How does a small helical protein hold on to a surface where short nonpolar side chains lie among acids and bases? Burying the nonpolar groups is favorable, but any charge buried with them needs a partner to replace the water it loses. That is the problem at this site on an Rv3235 family protein from Nonomuraea, or possibly one domain of it. The structures here are all models, so each effect on binding is a prediction and none is a measurement.

Target sequence: MPSHDTHGSLALTSHPLVWGAPGAPPDERRLRQLGQALAEVLAGRRPPETLVDRLTDRAYRELVRAGRMIDTPRPPFVGVPHVKEPRDGAIEMCLLVHCGDRSRVLAVRLERRGVQWLCTDFETA

Starting binder, a 70-residue miniprotein: MITAEEALEMVDKMEKEVSEKGQKQLYPLVRLSRKRIKRLKELGIDPEAIEQIIEDLEDTFEEFKEIVEQ

The site consists mostly of strands, with a loop and a neighboring helix. From the binder's second helix, P28 rests on target V105 and the stretch from E123 to A125, while L32 lies against target D121, F122 and E123. Binder R31, K35, R36 and R39 pair with target carboxylates. From the third helix, Q52 meets target R87 and F64 covers target H82 and C94. Each variant is built on the best design so far, the incumbent, and compared with it.

K35R+E55Y+D56R is predicted to destabilize the complex. Binder K35 starts out bridging target E62 and E123, while E55 and D56 have no persistent partners. The variant cannot be placed reliably, so there are no new contacts to inspect. Removing two acids makes the third helix more positive, which might sit badly near target R87, but the three substitutions cannot be separated.

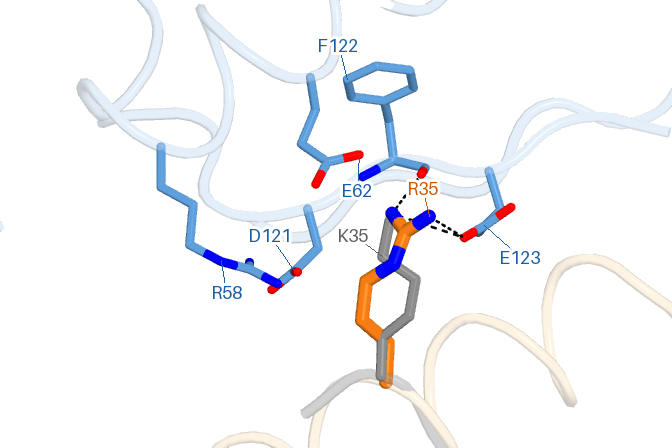
K35R is shown near target E62, D121 and E123, with the old side chain gray, the new one orange and target residues blue, as in the other close-ups. Throughout, dashed lines are the polar contacts of just the one model drawn; the text counts only contacts that most of the models share.

With R31Y+L32H+Q52E, the prediction is a less stable complex, again without a dependable binding mode. Tyrosine cannot reproduce the salt bridge from binder R31 to target E123, histidine puts a polar ring where L32 packs, and glutamate adds a charge where Q52 meets target R87. Any of these could contribute.

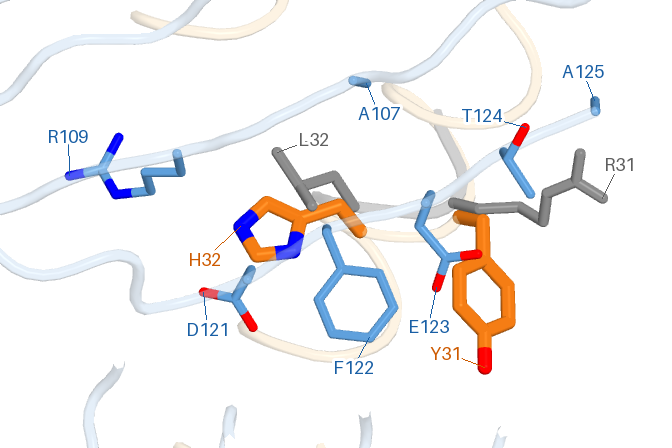
R31Y and L32H are overlaid on the earlier pose beside target A107, R109 and D121 through A125.

L32P alone is expected to destabilize the complex. The model no longer settles on an arrangement. Proline lacks leucine's reach toward target D121, F122 and E123, and it has no amide hydrogen to donate within the helix, so it probably disturbs both the contact and the backbone that presents it.

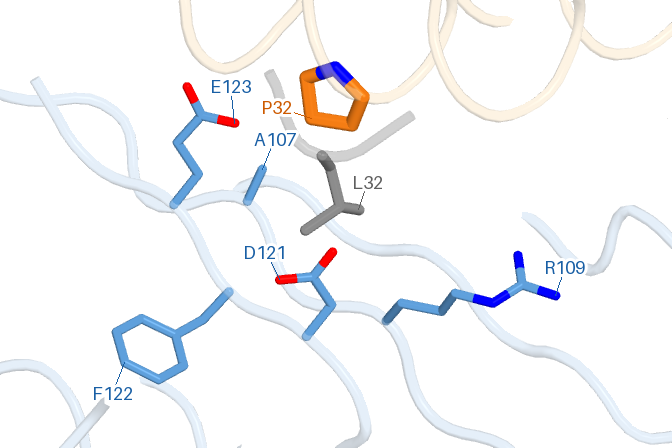
L32P is shown with target A107, R109, D121, F122 and E123.

I45N+E63A+V68Y is predicted to stabilize the complex greatly, and it becomes the incumbent. None of the three original residues has a lasting target contact, and N45, in a binder loop, still has none. A63 now grazes target K84, and Y68 lies against target H82, plausibly because tyrosine spans a gap that valine cannot. Elsewhere, binder R36 picks up target D121 and binder E55 pairs with target R87, though L29 loosens from target C94. The aromatic contact is an attractive explanation, but the gain belongs to the three substitutions together.

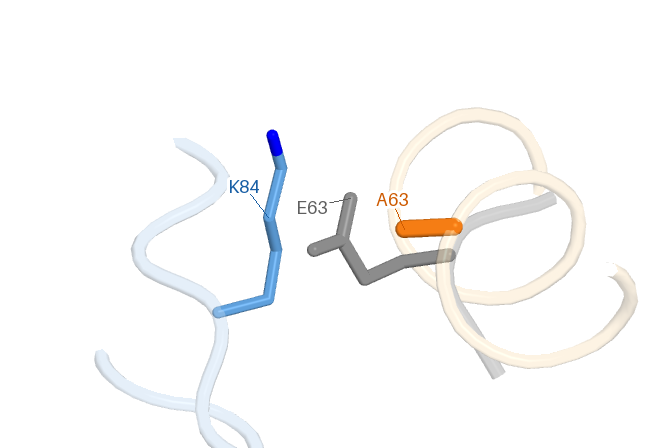
E63A is shown next to target K84.

For Y27W+R36H+D56I, the computed result is strong destabilization. Binder Y27 only brushes target A125, but the other two positions are well connected. R36 forms salt bridges with target E92, E111 and D121, while D56 pairs with target R87 and R109 and rests on P86. Histidine is short and mostly neutral, and isoleucine has no charge. No credible pose emerges, and I suspect the loss of these complementary charges.

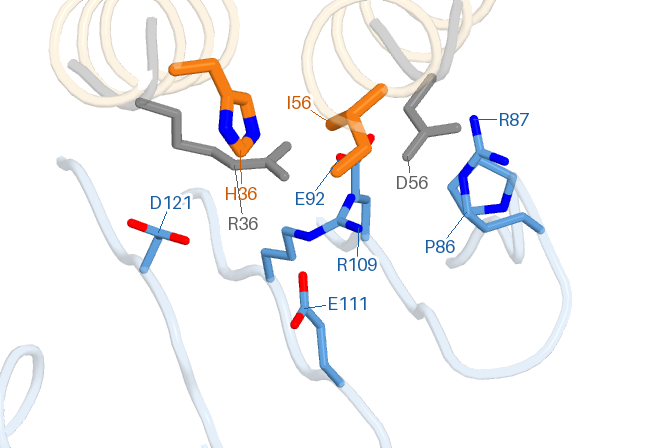
R36H and D56I are laid onto the earlier pose among target P86, R87, E92, R109, E111 and D121.

E55V+I67Y destabilizes the modeled complex considerably. Valine gives up the salt bridge from binder position 55 to target R87. Y67 leaves target H82, where isoleucine packs, and makes only glancing contact with target L96. Binder Y68 also reaches L96 and K35 gains target D121, but R36 loses D121. The larger ring may shift how the helix sits, although the missing acid could matter as much.

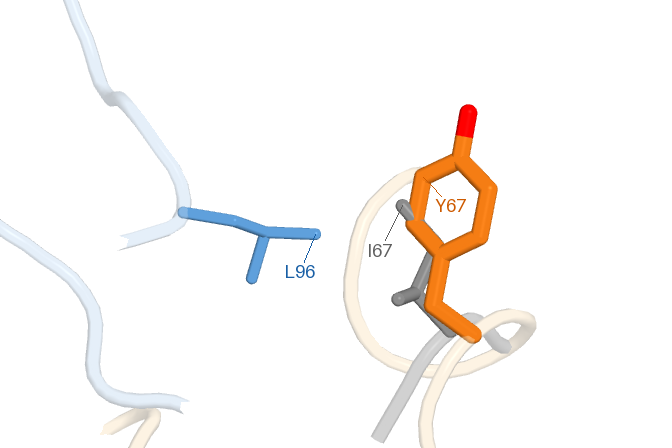
I67Y is shown near target L96, with the old binder laid onto the new pose.

L29V+L32V is predicted to leave the complex less stable. Binder position 29 touches the target lightly with either residue. The clearer difference is at 32, where leucine spans target A107, V108, R109, D121, F122 and E123, and valine keeps only D121 and E123. The salt bridge from binder R36 to D121 also goes. Valine is probably too short to cover this patch, and its branching near the backbone suits a helix less well.

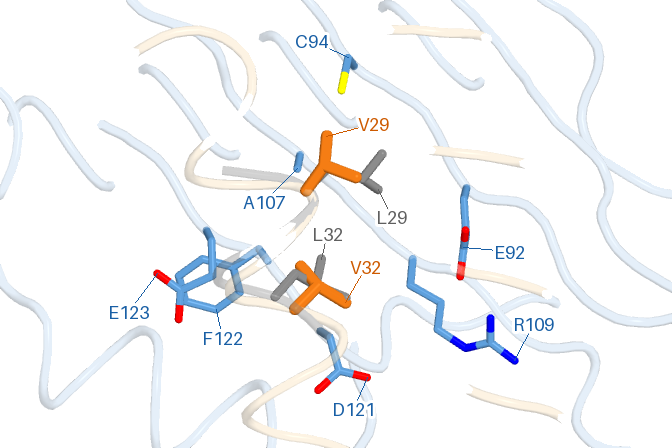
L29V and L32V are shown with target E92, C94, A107, R109 and D121 through E123.

L32A+R36V+Y68F brings a large predicted loss of stability. The variant has no trustworthy placement on the target. Alanine removes most of the side chain at binder position 32, and valine removes the charge that R36 offers to three target acids. Phenylalanine keeps a ring that could meet target H82, so this result says little about the tyrosine hydroxyl.

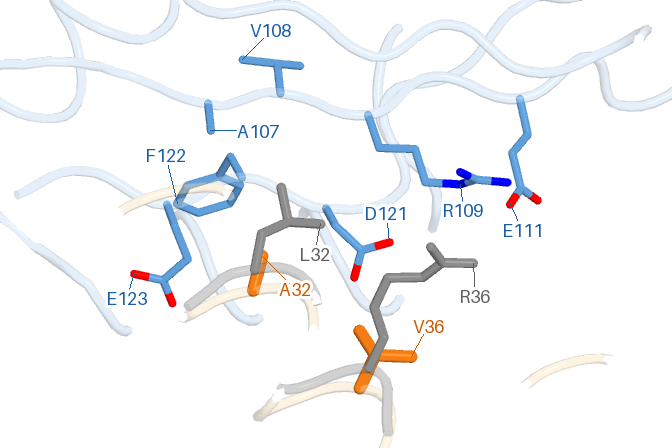
L32A and R36V are overlaid on the earlier pose near target A107 through R109, E111 and D121 through E123.

L32M is predicted to stabilize the complex and is carried forward. Methionine covers much the same target surface as leucine, A107 through R109 plus D121 and F122, without E123 in this model. The gain belongs to this one substitution, yet no added contact explains it. My inference is that a flexible, unbranched chain fits more comfortably across the two strands while remaining nonpolar.

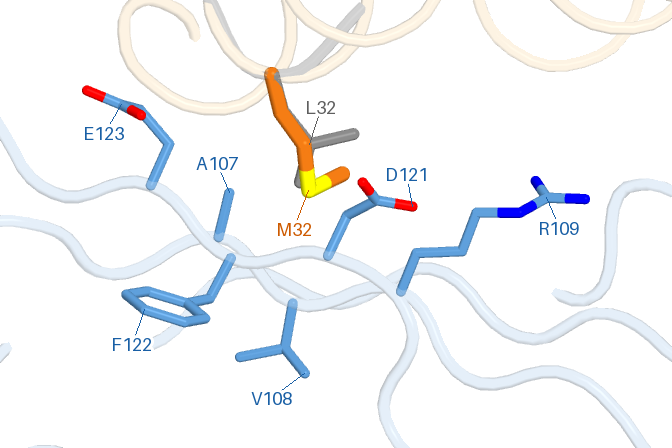
L32M is shown against target A107, V108, R109, D121, F122 and E123.

K13A leaves predicted stability essentially unchanged, so the incumbent keeps its lysine. Position 13 lies in the binder's first helix, and neither residue engages the target, which fits the neutral result.

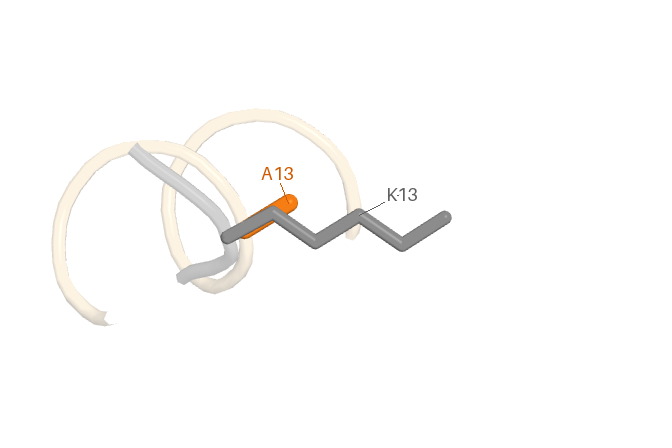
K13A is shown with no target residue close enough to draw.

M32K sharply destabilizes the complex in the prediction. No reliable binding mode remains. Lysine resembles methionine in being long and flexible, and target D121 and E123 might seem to invite it. But the patch also includes target A107, V108 and R109, and the likely cost is taking a charge out of water beside nonpolar groups and another cation. Length alone appears insufficient.

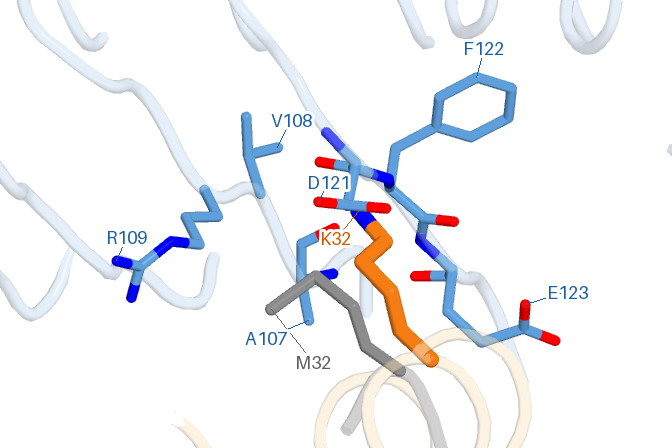
M32K is laid onto the earlier pose beside target A107 through R109 and D121 through E123.

M32F+R36D is predicted to destabilize the complex severely. F32 retains methionine's target partners and adds E92 and E123, but the binder shifts, and its Q25 and P28 come away from target V105. D36 pairs with target R109, while giving up arginine's salt bridges and facing the like charge of target E92. Either the rigid ring or the charge reversal could be responsible, and the wider contact at 32 does not rescue the pair.

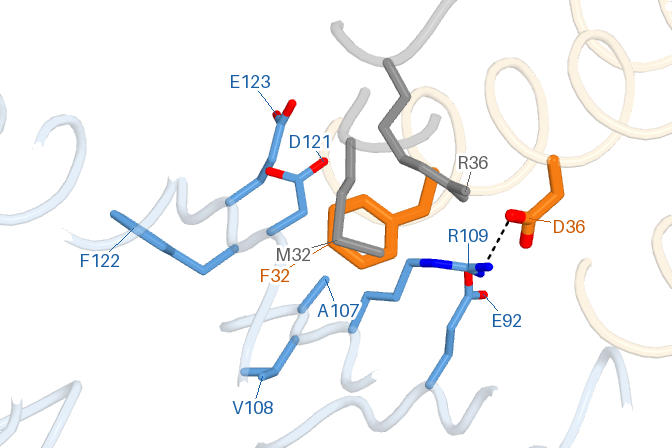
M32F and R36D are shown with target E92, A107 through R109 and D121 through E123.

Y27R+R36E lowers the computed stability of the complex. Binder position 27 loses its faint contact with target A125. E36 forms a salt bridge with target R109 but lies near target E111, and the binder again moves. Although arginine at 36 has to tolerate R109 nearby, the surrounding acids seem to make a positive charge the better match. That remains an inference, since position 27 changes too.

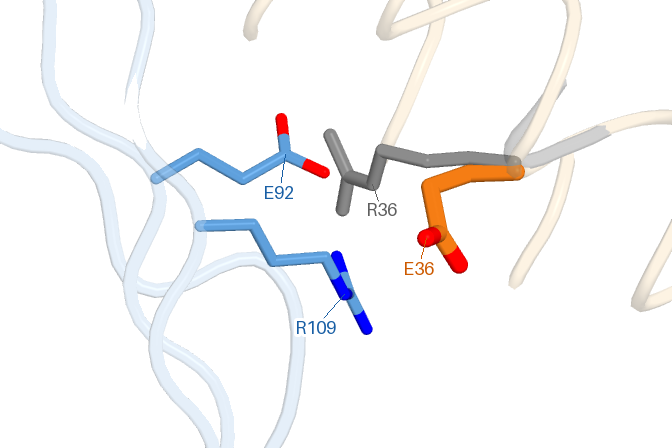
R36E is shown near target E92 and R109, with the old binder laid onto the new pose.

K24P+R31G is expected to stabilize the complex, and the pair joins the incumbent. The contacts do not show why. Binder position 24 skims target V105 before and after. R31, well engaged in the starting design, by now only grazes target E123 and A125, and glycine keeps a slight contact with E123. Proline may suit the beginning of the second helix, and losing arginine may ease crowding, but neither idea is tested separately.

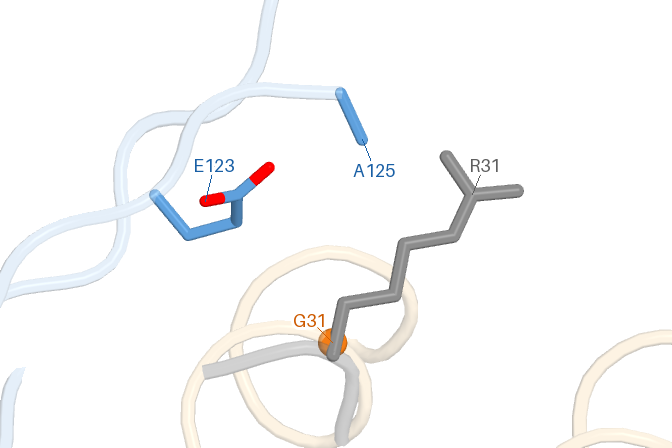
R31G is shown beside target E123 and A125.

K35R+E55K has no appreciable predicted effect on stability and is not adopted. Binder K35 pairs with target E123 and hydrogen-bonds to the backbone of target F122. Arginine keeps E123 and adds target E62, but loses that hydrogen bond and approaches the positive target R65. Binder R39 loses E62, R36 gains target E111, and K55 gives up the bridge to target R87. These exchanges may roughly cancel. They also suggest that the acid at 55 is dispensable, and that K35R need not be the culprit in the first variant.

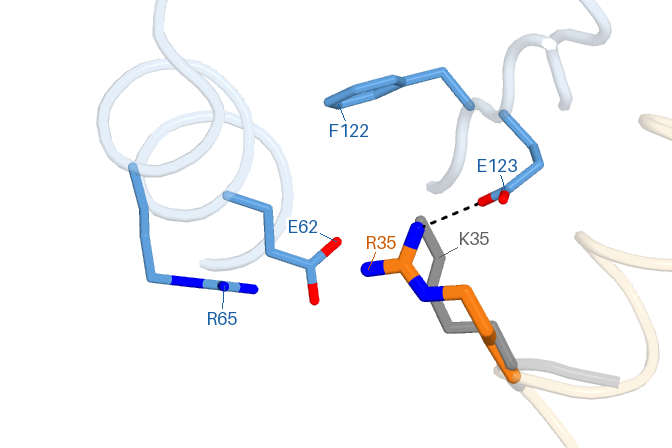
K35R is shown with target E62, R65, F122 and E123.

Q25P+P28A is predicted to destabilize the complex. P25 makes new contacts with target H82 and C94 through L96, where glutamine only skims C94 and V105. A28, however, loses proline's hold on target E123, T124 and A125, keeping V105 and A107 and adding L106. Binder M32 and R36 both stop packing against target R109. The new contacts may come at the expense of the helix's seating across the strands.

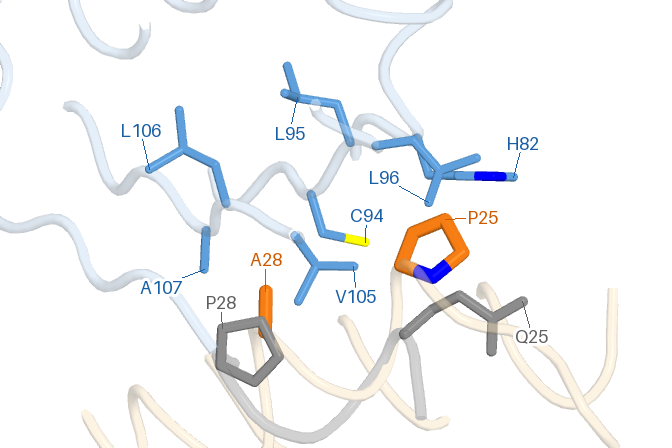
Q25P and P28A are shown with target H82, C94 through L96 and V105 through A107.

The best design overall carries K24P+R31G+L32M+I45N+E63A+V68Y. It is predicted to form a much more stable complex than the starting binder, and its interface is modeled with confidence.

Final binder: MITAEEALEMVDKMEKEVSEKGQPQLYPLVGMSRKRIKRLKELGNDPEAIEQIIEDLEDTFEAFKEIYEQ

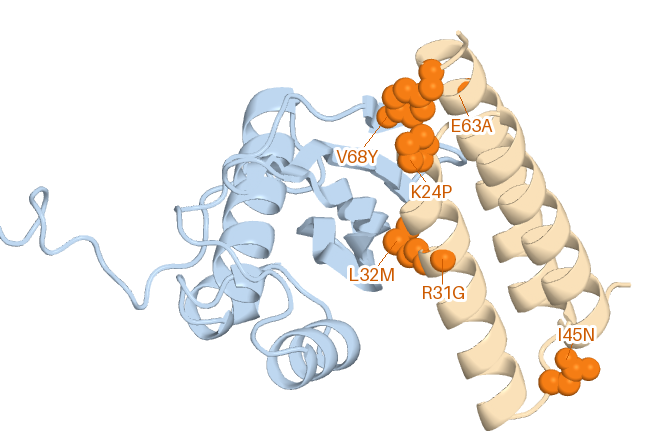
The final complex is shown with the target pale blue, the binder pale orange and the side chains that differ from the start as orange spheres.

The predictions favor a binder that lays nonpolar side chains across the target's strands and matches the charges around them. On the second helix, that means proline at 28 over target V105, A107 and E123 through A125, and a long, flexible, uncharged residue at 32, with methionine preferred to leucine. Basic residues belong at 35, 36 and 39, facing target E123, E92, D121 and E62.

On the third helix, the favored design places D56 against target R87 and R109, D59 against K84, and T60 within hydrogen-bonding reach of E92. A small A63 sits beside target K84, while F64, I67 and Y68 gather around target H82, with Y68 also hydrogen-bonding to it. Several of these positions are never varied, so their roles rest on the modeled contacts alone.

The clearest things to avoid are proline and lysine at 32, each unfavorable on its own. Shortening that side chain, replacing R36 or D56, removing P28 and enlarging I67 also accompany predicted losses, though always alongside other substitutions.